Reading a nanobody interface on a TfoX domain

The surface this nanobody covers mixes strands and loops, with aromatic side chains, exposed backbone and several lysines. It belongs to a TfoX N-terminal domain-containing protein.

Target sequence: MAPAVYNPGHKAVLDDLLLALPGVEPGKMFGYPAYYVKGKLFACVYENGVGIKVPAAMAAKRAGQPGITWFVPLGRRQMKEWIRIDRDTSEEYRNDKEIFSAAIAYVSTLAK

Starting nanobody: QVQLVESGGGSVQAGGSLRLSCAASGYTLSDAAVGWFRQAPGKEREGVAALVDDIGMTYYADSVKGRFTVSLDNAKNTVYLQMNSLKPEDTALYYCAATGRGSDNSGPFAGYDYWGQGTQVTVSA

Structure prediction before any mutation:
Amino acid sequence: MAPAVYNPGHKAVLDDLLLALPGVEPGKMFGYPAYYVKGKLFACVYENGVGIKVPAAMAAKRAGQPGITWFVPLGRRQMKEWIRIDRDTSEEYRNDKEIFSAAIAYVSTLAK
Amino acid sequence: QVQLVESGGGSVQAGGSLRLSCAASGYTLSDAAVGWFRQAPGKEREGVAALVDDIGMTYYADSVKGRFTVSLDNAKNTVYLQMNSLKPEDTALYYCAATGRGSDNSGPFAGYDYWGQGTQVTVSA
Repeated sequence: MAPAVYNPGHKAVLDDLLLALPGVEPGKMFGYPAYYVKGKLFACVYENGVGIKVPAAMAAKRAGQPGITWFVPLGRRQMKEWIRIDRDTSEEYRNDKEIFSAAIAYVSTLAK
Repeated sequence: QVQLVESGGGSVQAGGSLRLSCAASGYTLSDAAVGWFRQAPGKEREGVAALVDDIGMTYYADSVKGRFTVSLDNAKNTVYLQMNSLKPEDTALYYCAATGRGSDNSGPFAGYDYWGQGTQVTVSA
């Protein structure tokens, strides 16, 4: 079984950025670093990027902006609420706080 | 009290198909990683297929790729394993399993907390 491939620098920055926030818990999803609020997945570190769950309207608006594309793990199927953010350096994810805040807020409202 | 109950096992000739079901109660499967495992007599239990439905991610053991498909019906809180082109070496007791809260597993077939009782699949040559 091949191990999950992800950027450890991105994980380090996201750990620092997200785990200080109330209710955010870390985990692993098939070996990929993952972040949960109220038990619901909202972000992960995947390959050289970061996946983030946001409302479908926001995902549609953001896809195509610099460094932001649809999240298509395994290259098979686009999920309407998942975008992928790629940055040249790990520290640049600190500039994406608004998107992470929106993801946490959105996922916190989901029923069960 | 979390319960996972498998069904759909049975006997079939090689080349045939079966669909296994795993109904969950006391736990919402869409919030977790869900897996199918199997154990043949005298062998170690092995992972077969795994799913994190929310993100659309699946994983399959090499021995079943292209023949087996895992899926989740959120409304019924039920995970399925569609098994096509069955071979005698697929004969085993099949279990479904789920991770605990927040999907905390180091790989597709590790870290499973909840287990069903199993359903027998027997494939005749």

Residues are numbered sequentially along each chain, not by an antibody scheme. All structures and outcomes here are computed, and none has been measured.

The binder's CDR2 loop lies against target M29, F30, F71 and W82, CDR3 runs along the target backbone from K28 to G31, and CDR1 reaches target K40. Each round makes replacements in the reference, the best design so far, which is at first the starting nanobody.

Round 1. Q: What happens to binding if we go with D to Q at position 54 and N to D at position 105? A: It is predicted to get much weaker, and the reference stays. Binder D54 forms a salt bridge with target K53, while binder N105 hydrogen-bonds to the backbone of target K28, F30 and G31. Glutamine has no charge, and an aspartate side chain cannot donate a hydrogen bond. Either loss could matter, but the variant has no reliable placement to inspect.

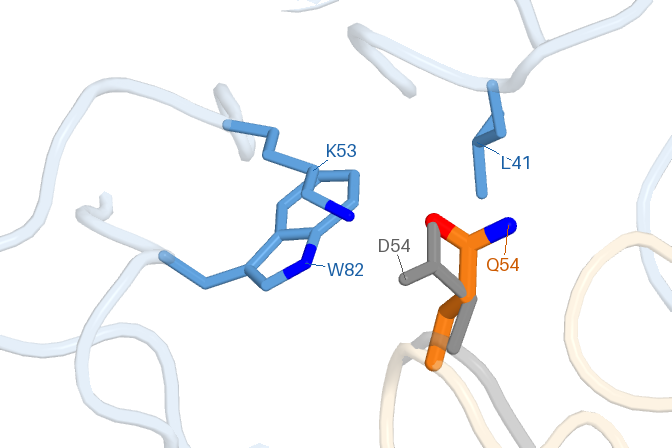
D to Q at position 54 beside target L41, K53 and W82, with the old side chain gray, the new one orange and target residues blue. Dashes in these pictures mark polar contacts in a single prediction; the text goes by what most predictions agree on, which may be fewer bonds.

Round 2. Q: What does V to N at position 52 do to binding? A: It strengthens predicted binding, and this variant becomes the reference. In CDR2, valine rests against target M29 and F30, whereas the more polar asparagine keeps only F30. Binder D104 trades a hydrogen bond to target K28 for packing, and binder M57 and P108 slip off target Y46 and F30 respectively. These contacts do not explain the gain.

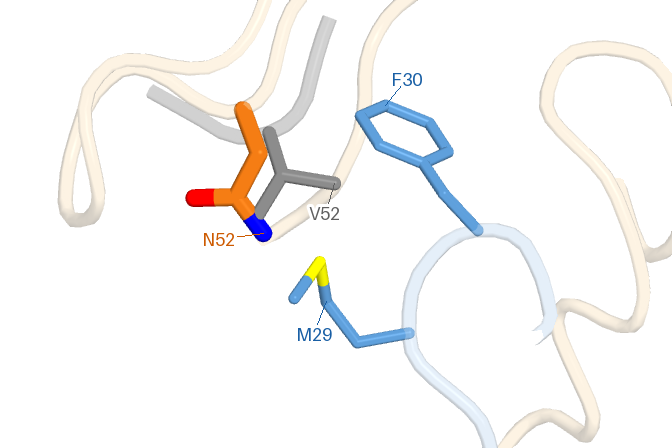
V to N at position 52, with target M29 and F30.

Round 3. Q: Is A to L at position 33, with G to Y at position 107, neutral for binding? A: No, it is predicted to be highly detrimental, so we keep the reference. Leucine in CDR1 meets target F30 just as alanine does. Glycine in CDR3 grazes target F30 and G31, but tyrosine finds no lasting contact, and binder N105 loses its backbone bond to target K28. Added bulk at either site may displace the loop.

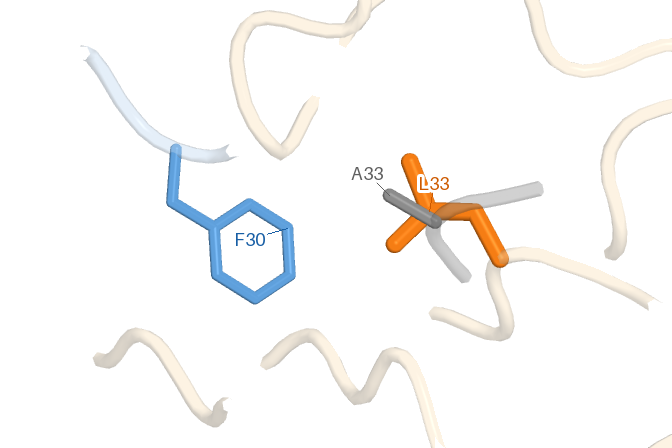
A to L at position 33, with target F30.

Round 4. Q: Is the variant with M to Q at position 57 and Y to S at position 112 a weaker or stronger partner? A: Much weaker, the prediction suggests, and it is set aside. Binder M57 nestles among target M29, F30, Y32 and P73, a greasy patch that probably suits polar glutamine poorly. Binder Y112 only brushes target F30, though it may support CDR3. The variant's position on the target is uncertain, and the two effects cannot be separated.

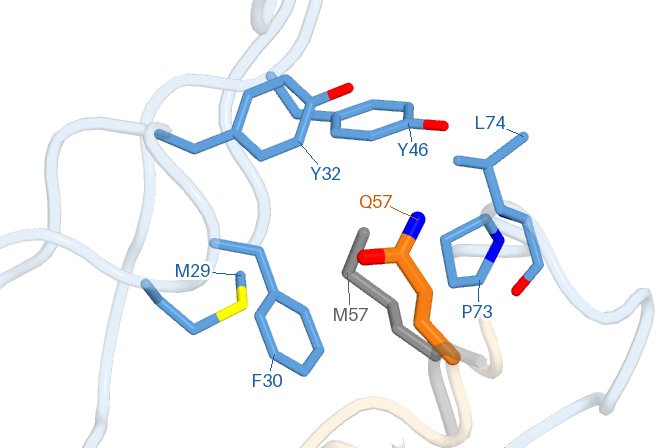
M to Q at position 57, overlaid on the reference pose, with target M29, F30, Y32, Y46, P73 and L74.

Round 5. Q: Does M to W at position 57 weaken the interaction? A: Yes, greatly in the prediction, and the reference stands. Tryptophan keeps methionine's partners and adds target Y46 and L74, but binder S106 loses its backbone bond to target G31. Touching more need not mean fitting better: this patch may prefer a flexible, nonpolar chain to a large, rigid ring.

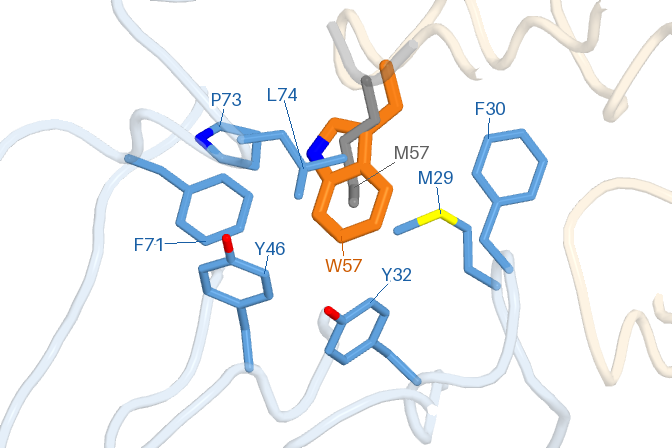
W in place of M at position 57, with target M29, F30, Y32, Y46, P73 and L74.

Round 6. Q: What happens to binding with I to M at position 55 and R to P at position 101? A: It is predicted to improve, and both replacements enter the reference. Methionine in CDR2 keeps isoleucine's contacts with target L41, F71 and W82, and exchanges target M29 for C44. Proline in CDR3 skims target G39 and removes a positive charge from near target K112. Binder D54 also gains a hydrogen bond to target W82. Better pocket filling or reduced repulsion could each account for the gain.

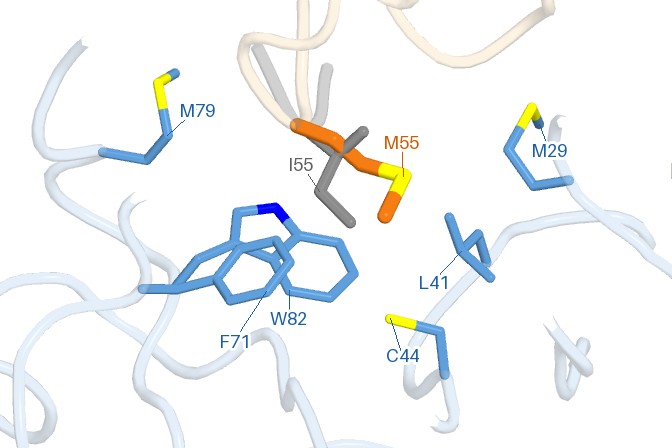
I to M at position 55, with target M29, L41, C44, F71 and W82.

Round 7. Q: What does T to R at position 58, with Y to T at position 112, do to binding? A: It weakens predicted binding sharply, leaving the reference unchanged. Binder T58 hydrogen-bonds to target R76, while arginine merely grazes it and brings a like charge. Threonine at 112 gives up tyrosine's light touch on target F30. Binder M55 loses target C44 and binder G102 loses its backbone bond to target G39, so the disturbance seems to spread, whichever replacement starts it.

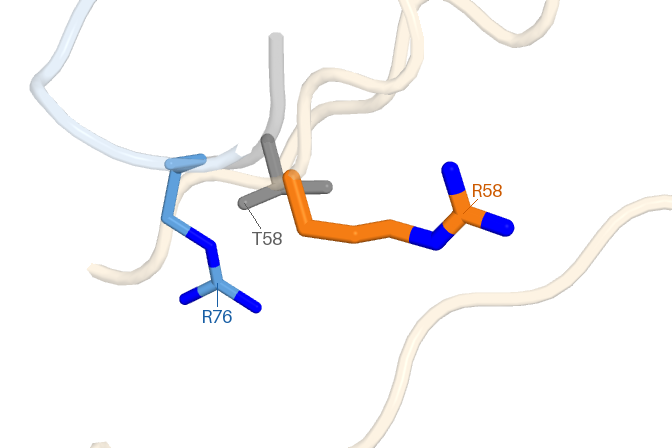
T to R at position 58, with target R76.

Round 8. Q: Is D to Q at position 54, with S to R at position 103, a neutral change? A: No, it is computed to be very detrimental and is dropped. Glutamine reduces the salt bridge with target K53 to a hydrogen bond. Binder S103 hydrogen-bonds to target K28 and Y36, whereas arginine only leans on Y36. The backbone link from binder G102 to target G39 also goes. Both sites lose polar contacts, so either could be responsible.

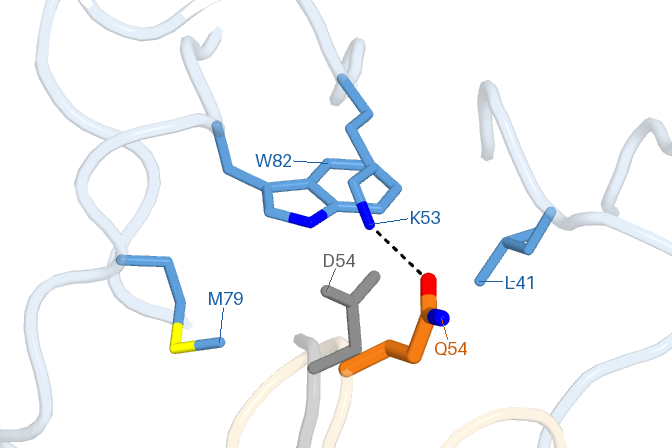
D to Q at position 54, with target L41, K53, M79 and W82.

Round 9. Q: Do A to T at position 33 and G to M at position 107 make a weaker or stronger partner? A: A far weaker one, by prediction, so the reference holds. Binder A33 sits against target M29 and F30, and binder G107 lies just beside target F30 and G31. No dependable arrangement emerges for the variant. As in round 3, both residues grow together, suggesting that at least one has little spare room.

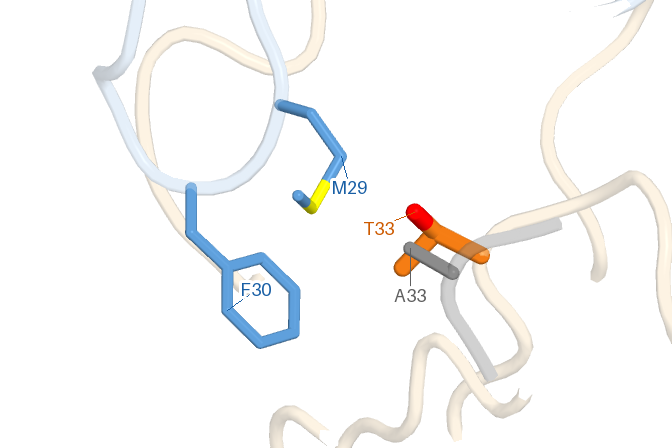
A to T at position 33, with target M29 and F30.

Round 10. Q: Does G to S at position 56 weaken the interaction? A: Yes, the modelled interaction weakens severely, and glycine stays. This CDR2 residue hardly meets target P73 and M79, yet serine alone leaves the complex without a trustworthy pose. Glycine permits backbone angles that other residues resist, so it may shape the turn that presents binder M55 and M57.

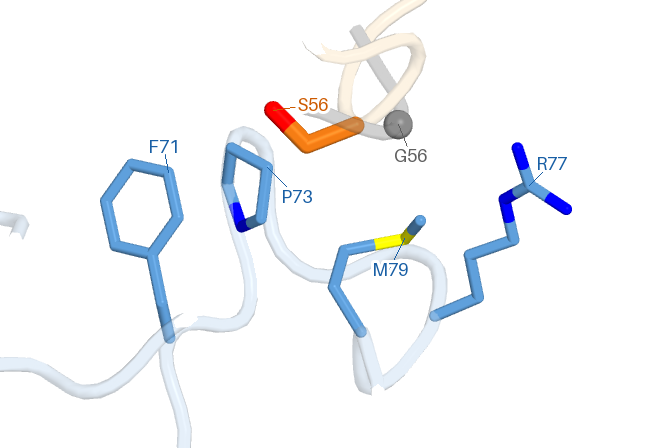
G to S at position 56, overlaid on the reference pose, with target F71, P73, R77 and M79.

Round 11. Q: What happens to binding if we go with A to R at position 32 and S to K at position 103? A: It is expected to get much weaker, and neither is kept. Binder A32 brushes target M29, while arginine finds no consistent partner. Lysine loses serine's hydrogen bonds to target K28 and Y36, and binder G102 again lets go of target G39. Long, positive side chains may be unwelcome on this lysine-bearing face.

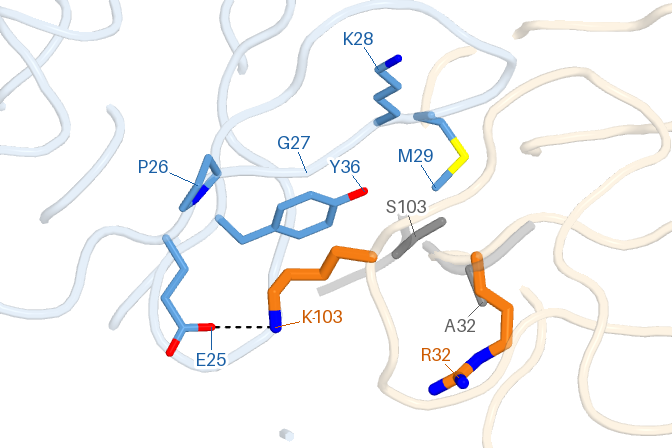
S to K at position 103 and A to R at position 32, with target E25, K28, M29 and Y36.

Round 12. Q: What does D to E at position 31, with S to I at position 103, do to binding? A: It greatly weakens predicted binding, and the reference remains. Glutamate preserves the salt bridge to target K40. Isoleucine keeps the backbone bonds to target K28 and Y36 and adds packing on target M29 and Y36, but lacks serine's side-chain bond to K28. Binder G102 and D104 lose target G39 and G27 respectively. A larger residue at 103 may crowd this stretch, though it is never tried alone.

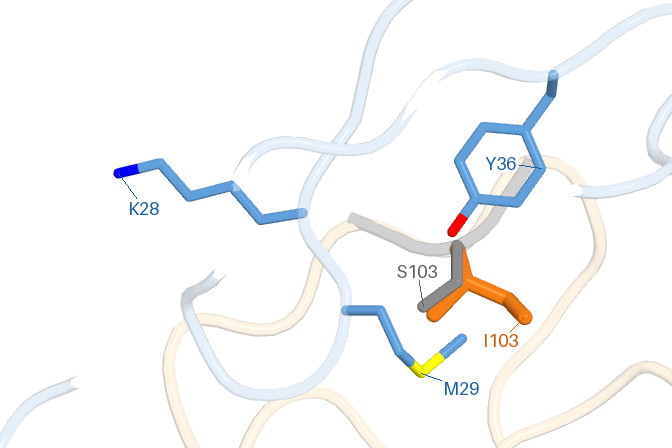
S to I at position 103, with target K28, M29 and Y36.

Round 13. Q: Is Y to H at position 59, with D to S at position 104, neutral for binding? A: No, it is predicted to be detrimental, so we retain the reference. Binder Y59 in CDR2 lies against target F30 and L74, while the smaller, more polar histidine meets only target M1. Serine keeps aspartate's hydrogen bond to the target K28 backbone but loses target G27, and binder S103 loses its backbone bond to K28. Either replacement may contribute.

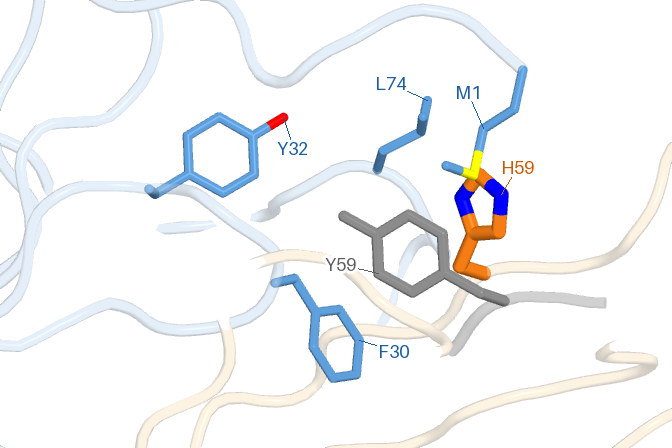
Y to H at position 59, with target M1, F30, Y32 and L74.

Round 14. Q: Is the variant with Y to F at position 59 a weaker or stronger partner? A: Apparently neither in the prediction, and the reference keeps tyrosine. Phenylalanine holds on to target F30 and L74 and adds target M1, while binder P108 drifts from F30. The ring seems to do the work here, with the hydroxyl dispensable.

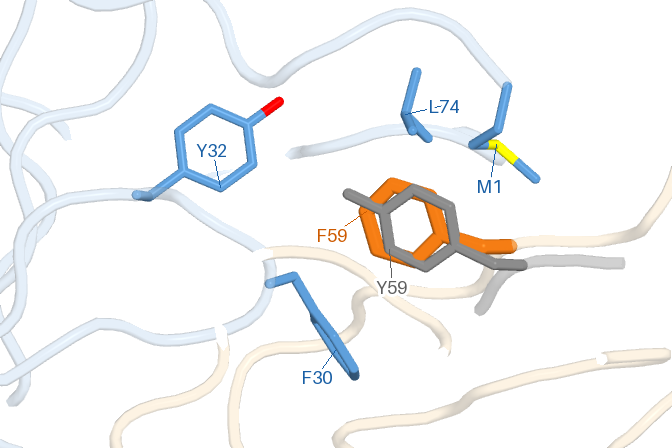
Y to F at position 59, with target M1, F30, Y32 and L74.

Round 15. Q: Does D to M at position 31, with G to S at position 102, weaken the interaction? A: No, the predicted interaction tightens, and this variant becomes the reference. Methionine gives up the salt bridge to target K40 and instead packs against target K40, K53 and L110; lysine's long hydrocarbon stem can serve as nonpolar surface. Serine keeps the backbone bond to target G39, adds a hydrogen bond to target E25 and rests on target Y36. Both additions look useful, but their shares are unknown.

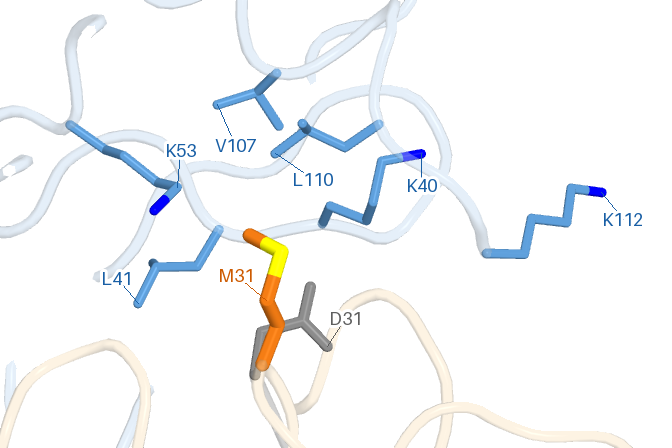
D to M at position 31, with target K40, K53, V107, L110 and K112.

Round 16. Q: What happens to binding with S to D at position 106 and F to Y at position 109? A: It is predicted to get far weaker, and we stay with the reference. In CDR3, binder S106 lightly touches target F30 and G31, and binder F109 packs against target M1. A charge or an extra hydroxyl may be hard to accommodate there, but the variant's placement is too uncertain to tell.

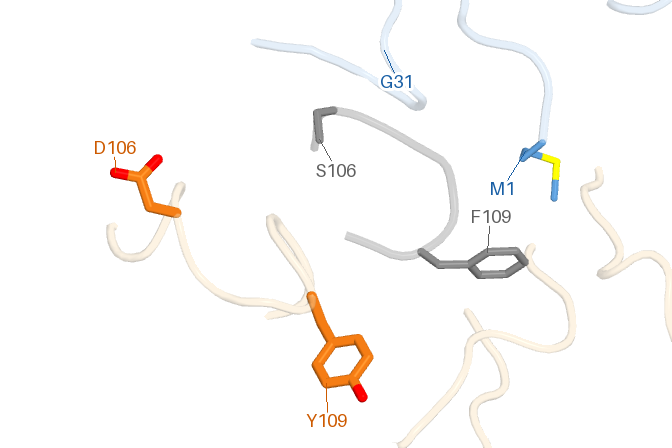
S to D at position 106 and F to Y at position 109, overlaid on the reference pose, with target M1 and G31.

Round 17. Q: What does T to I at position 58 do to binding? A: Nothing notable; predicted binding holds steady, and threonine stays. In the current reference, threonine only grazes target L74, without the bonds to target R76 seen earlier. Isoleucine just reaches target R77. This peripheral position appears to tolerate another uncharged, branched side chain.

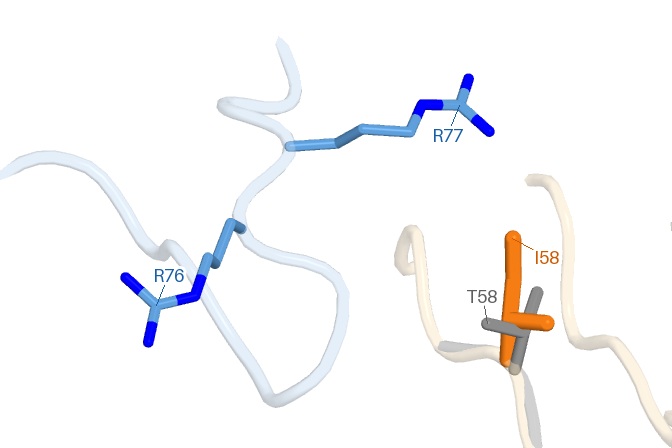
T to I at position 58, with target R76 and R77.

Round 18. Q: Is A to S at position 50, with S to L at position 106, a neutral change? A: No, it is predicted to be strongly detrimental, and the reference is kept. Binder A50 in CDR2 presses on target F30, where a hydroxyl may be poorly satisfied, and leucine adds bulk at a position beside target F30 and G31. With no credible pose for the variant, both explanations remain inferences.

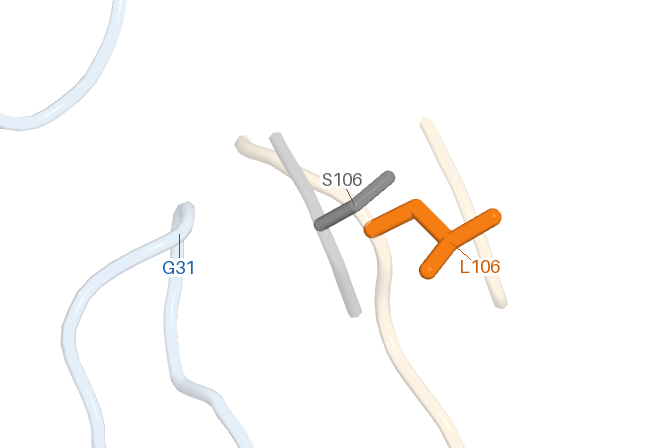
S to L at position 106, overlaid on the reference pose, with target G31.

The best design overall is the reference from round 15, with a confidently modelled interface and much better predicted binding than the start. It carries D to M at position 31, V to N at position 52, I to M at position 55, R to P at position 101 and G to S at position 102.

Final nanobody: QVQLVESGGGSVQAGGSLRLSCAASGYTLSMAAVGWFRQAPGKEREGVAALNDDMGMTYYADSVKGRFTVSLDNAKNTVYLQMNSLKPEDTALYYCAATGPSSDNSGPFAGYDYWGQGTQVTVSA

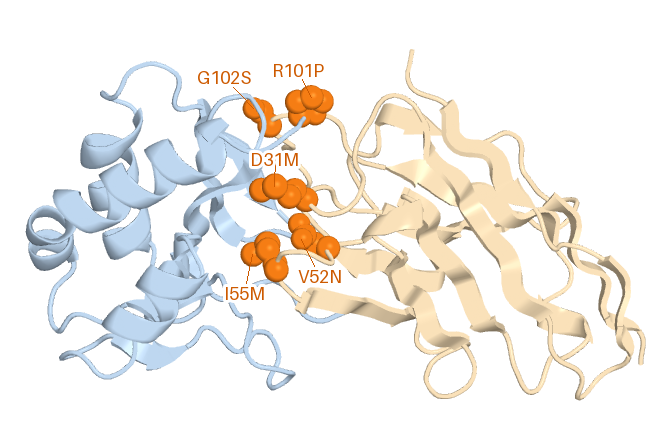
The whole final complex, with the target pale blue, the binder pale orange and the side chains that differ from the start as orange spheres.

For this target, the predictions favor a close fit around its F30, supplied by binder A33, A50, N52, M57, N105, P108 and a tyrosine or phenylalanine at 59. They favor flexible methionines on nonpolar surfaces: binder M55 among target L41, C44, F71 and W82, binder M57 by target Y32 and P73, and binder M31 along target K40, K53 and L110. The favored polar anchors are binder D54 against target K53 and W82, and the compact residues from binder S102 to N105, which hydrogen-bond to target E25, K28, G31, Y36 and G39.

The clearest things to avoid, each tried alone, are serine in place of binder G56 and tryptophan at 57. Paired replacements also argue, less directly, against removing the charge at binder position 54, enlarging positions 33, 103, 106 or 107, and adding positive charge near the target's lysines and arginines.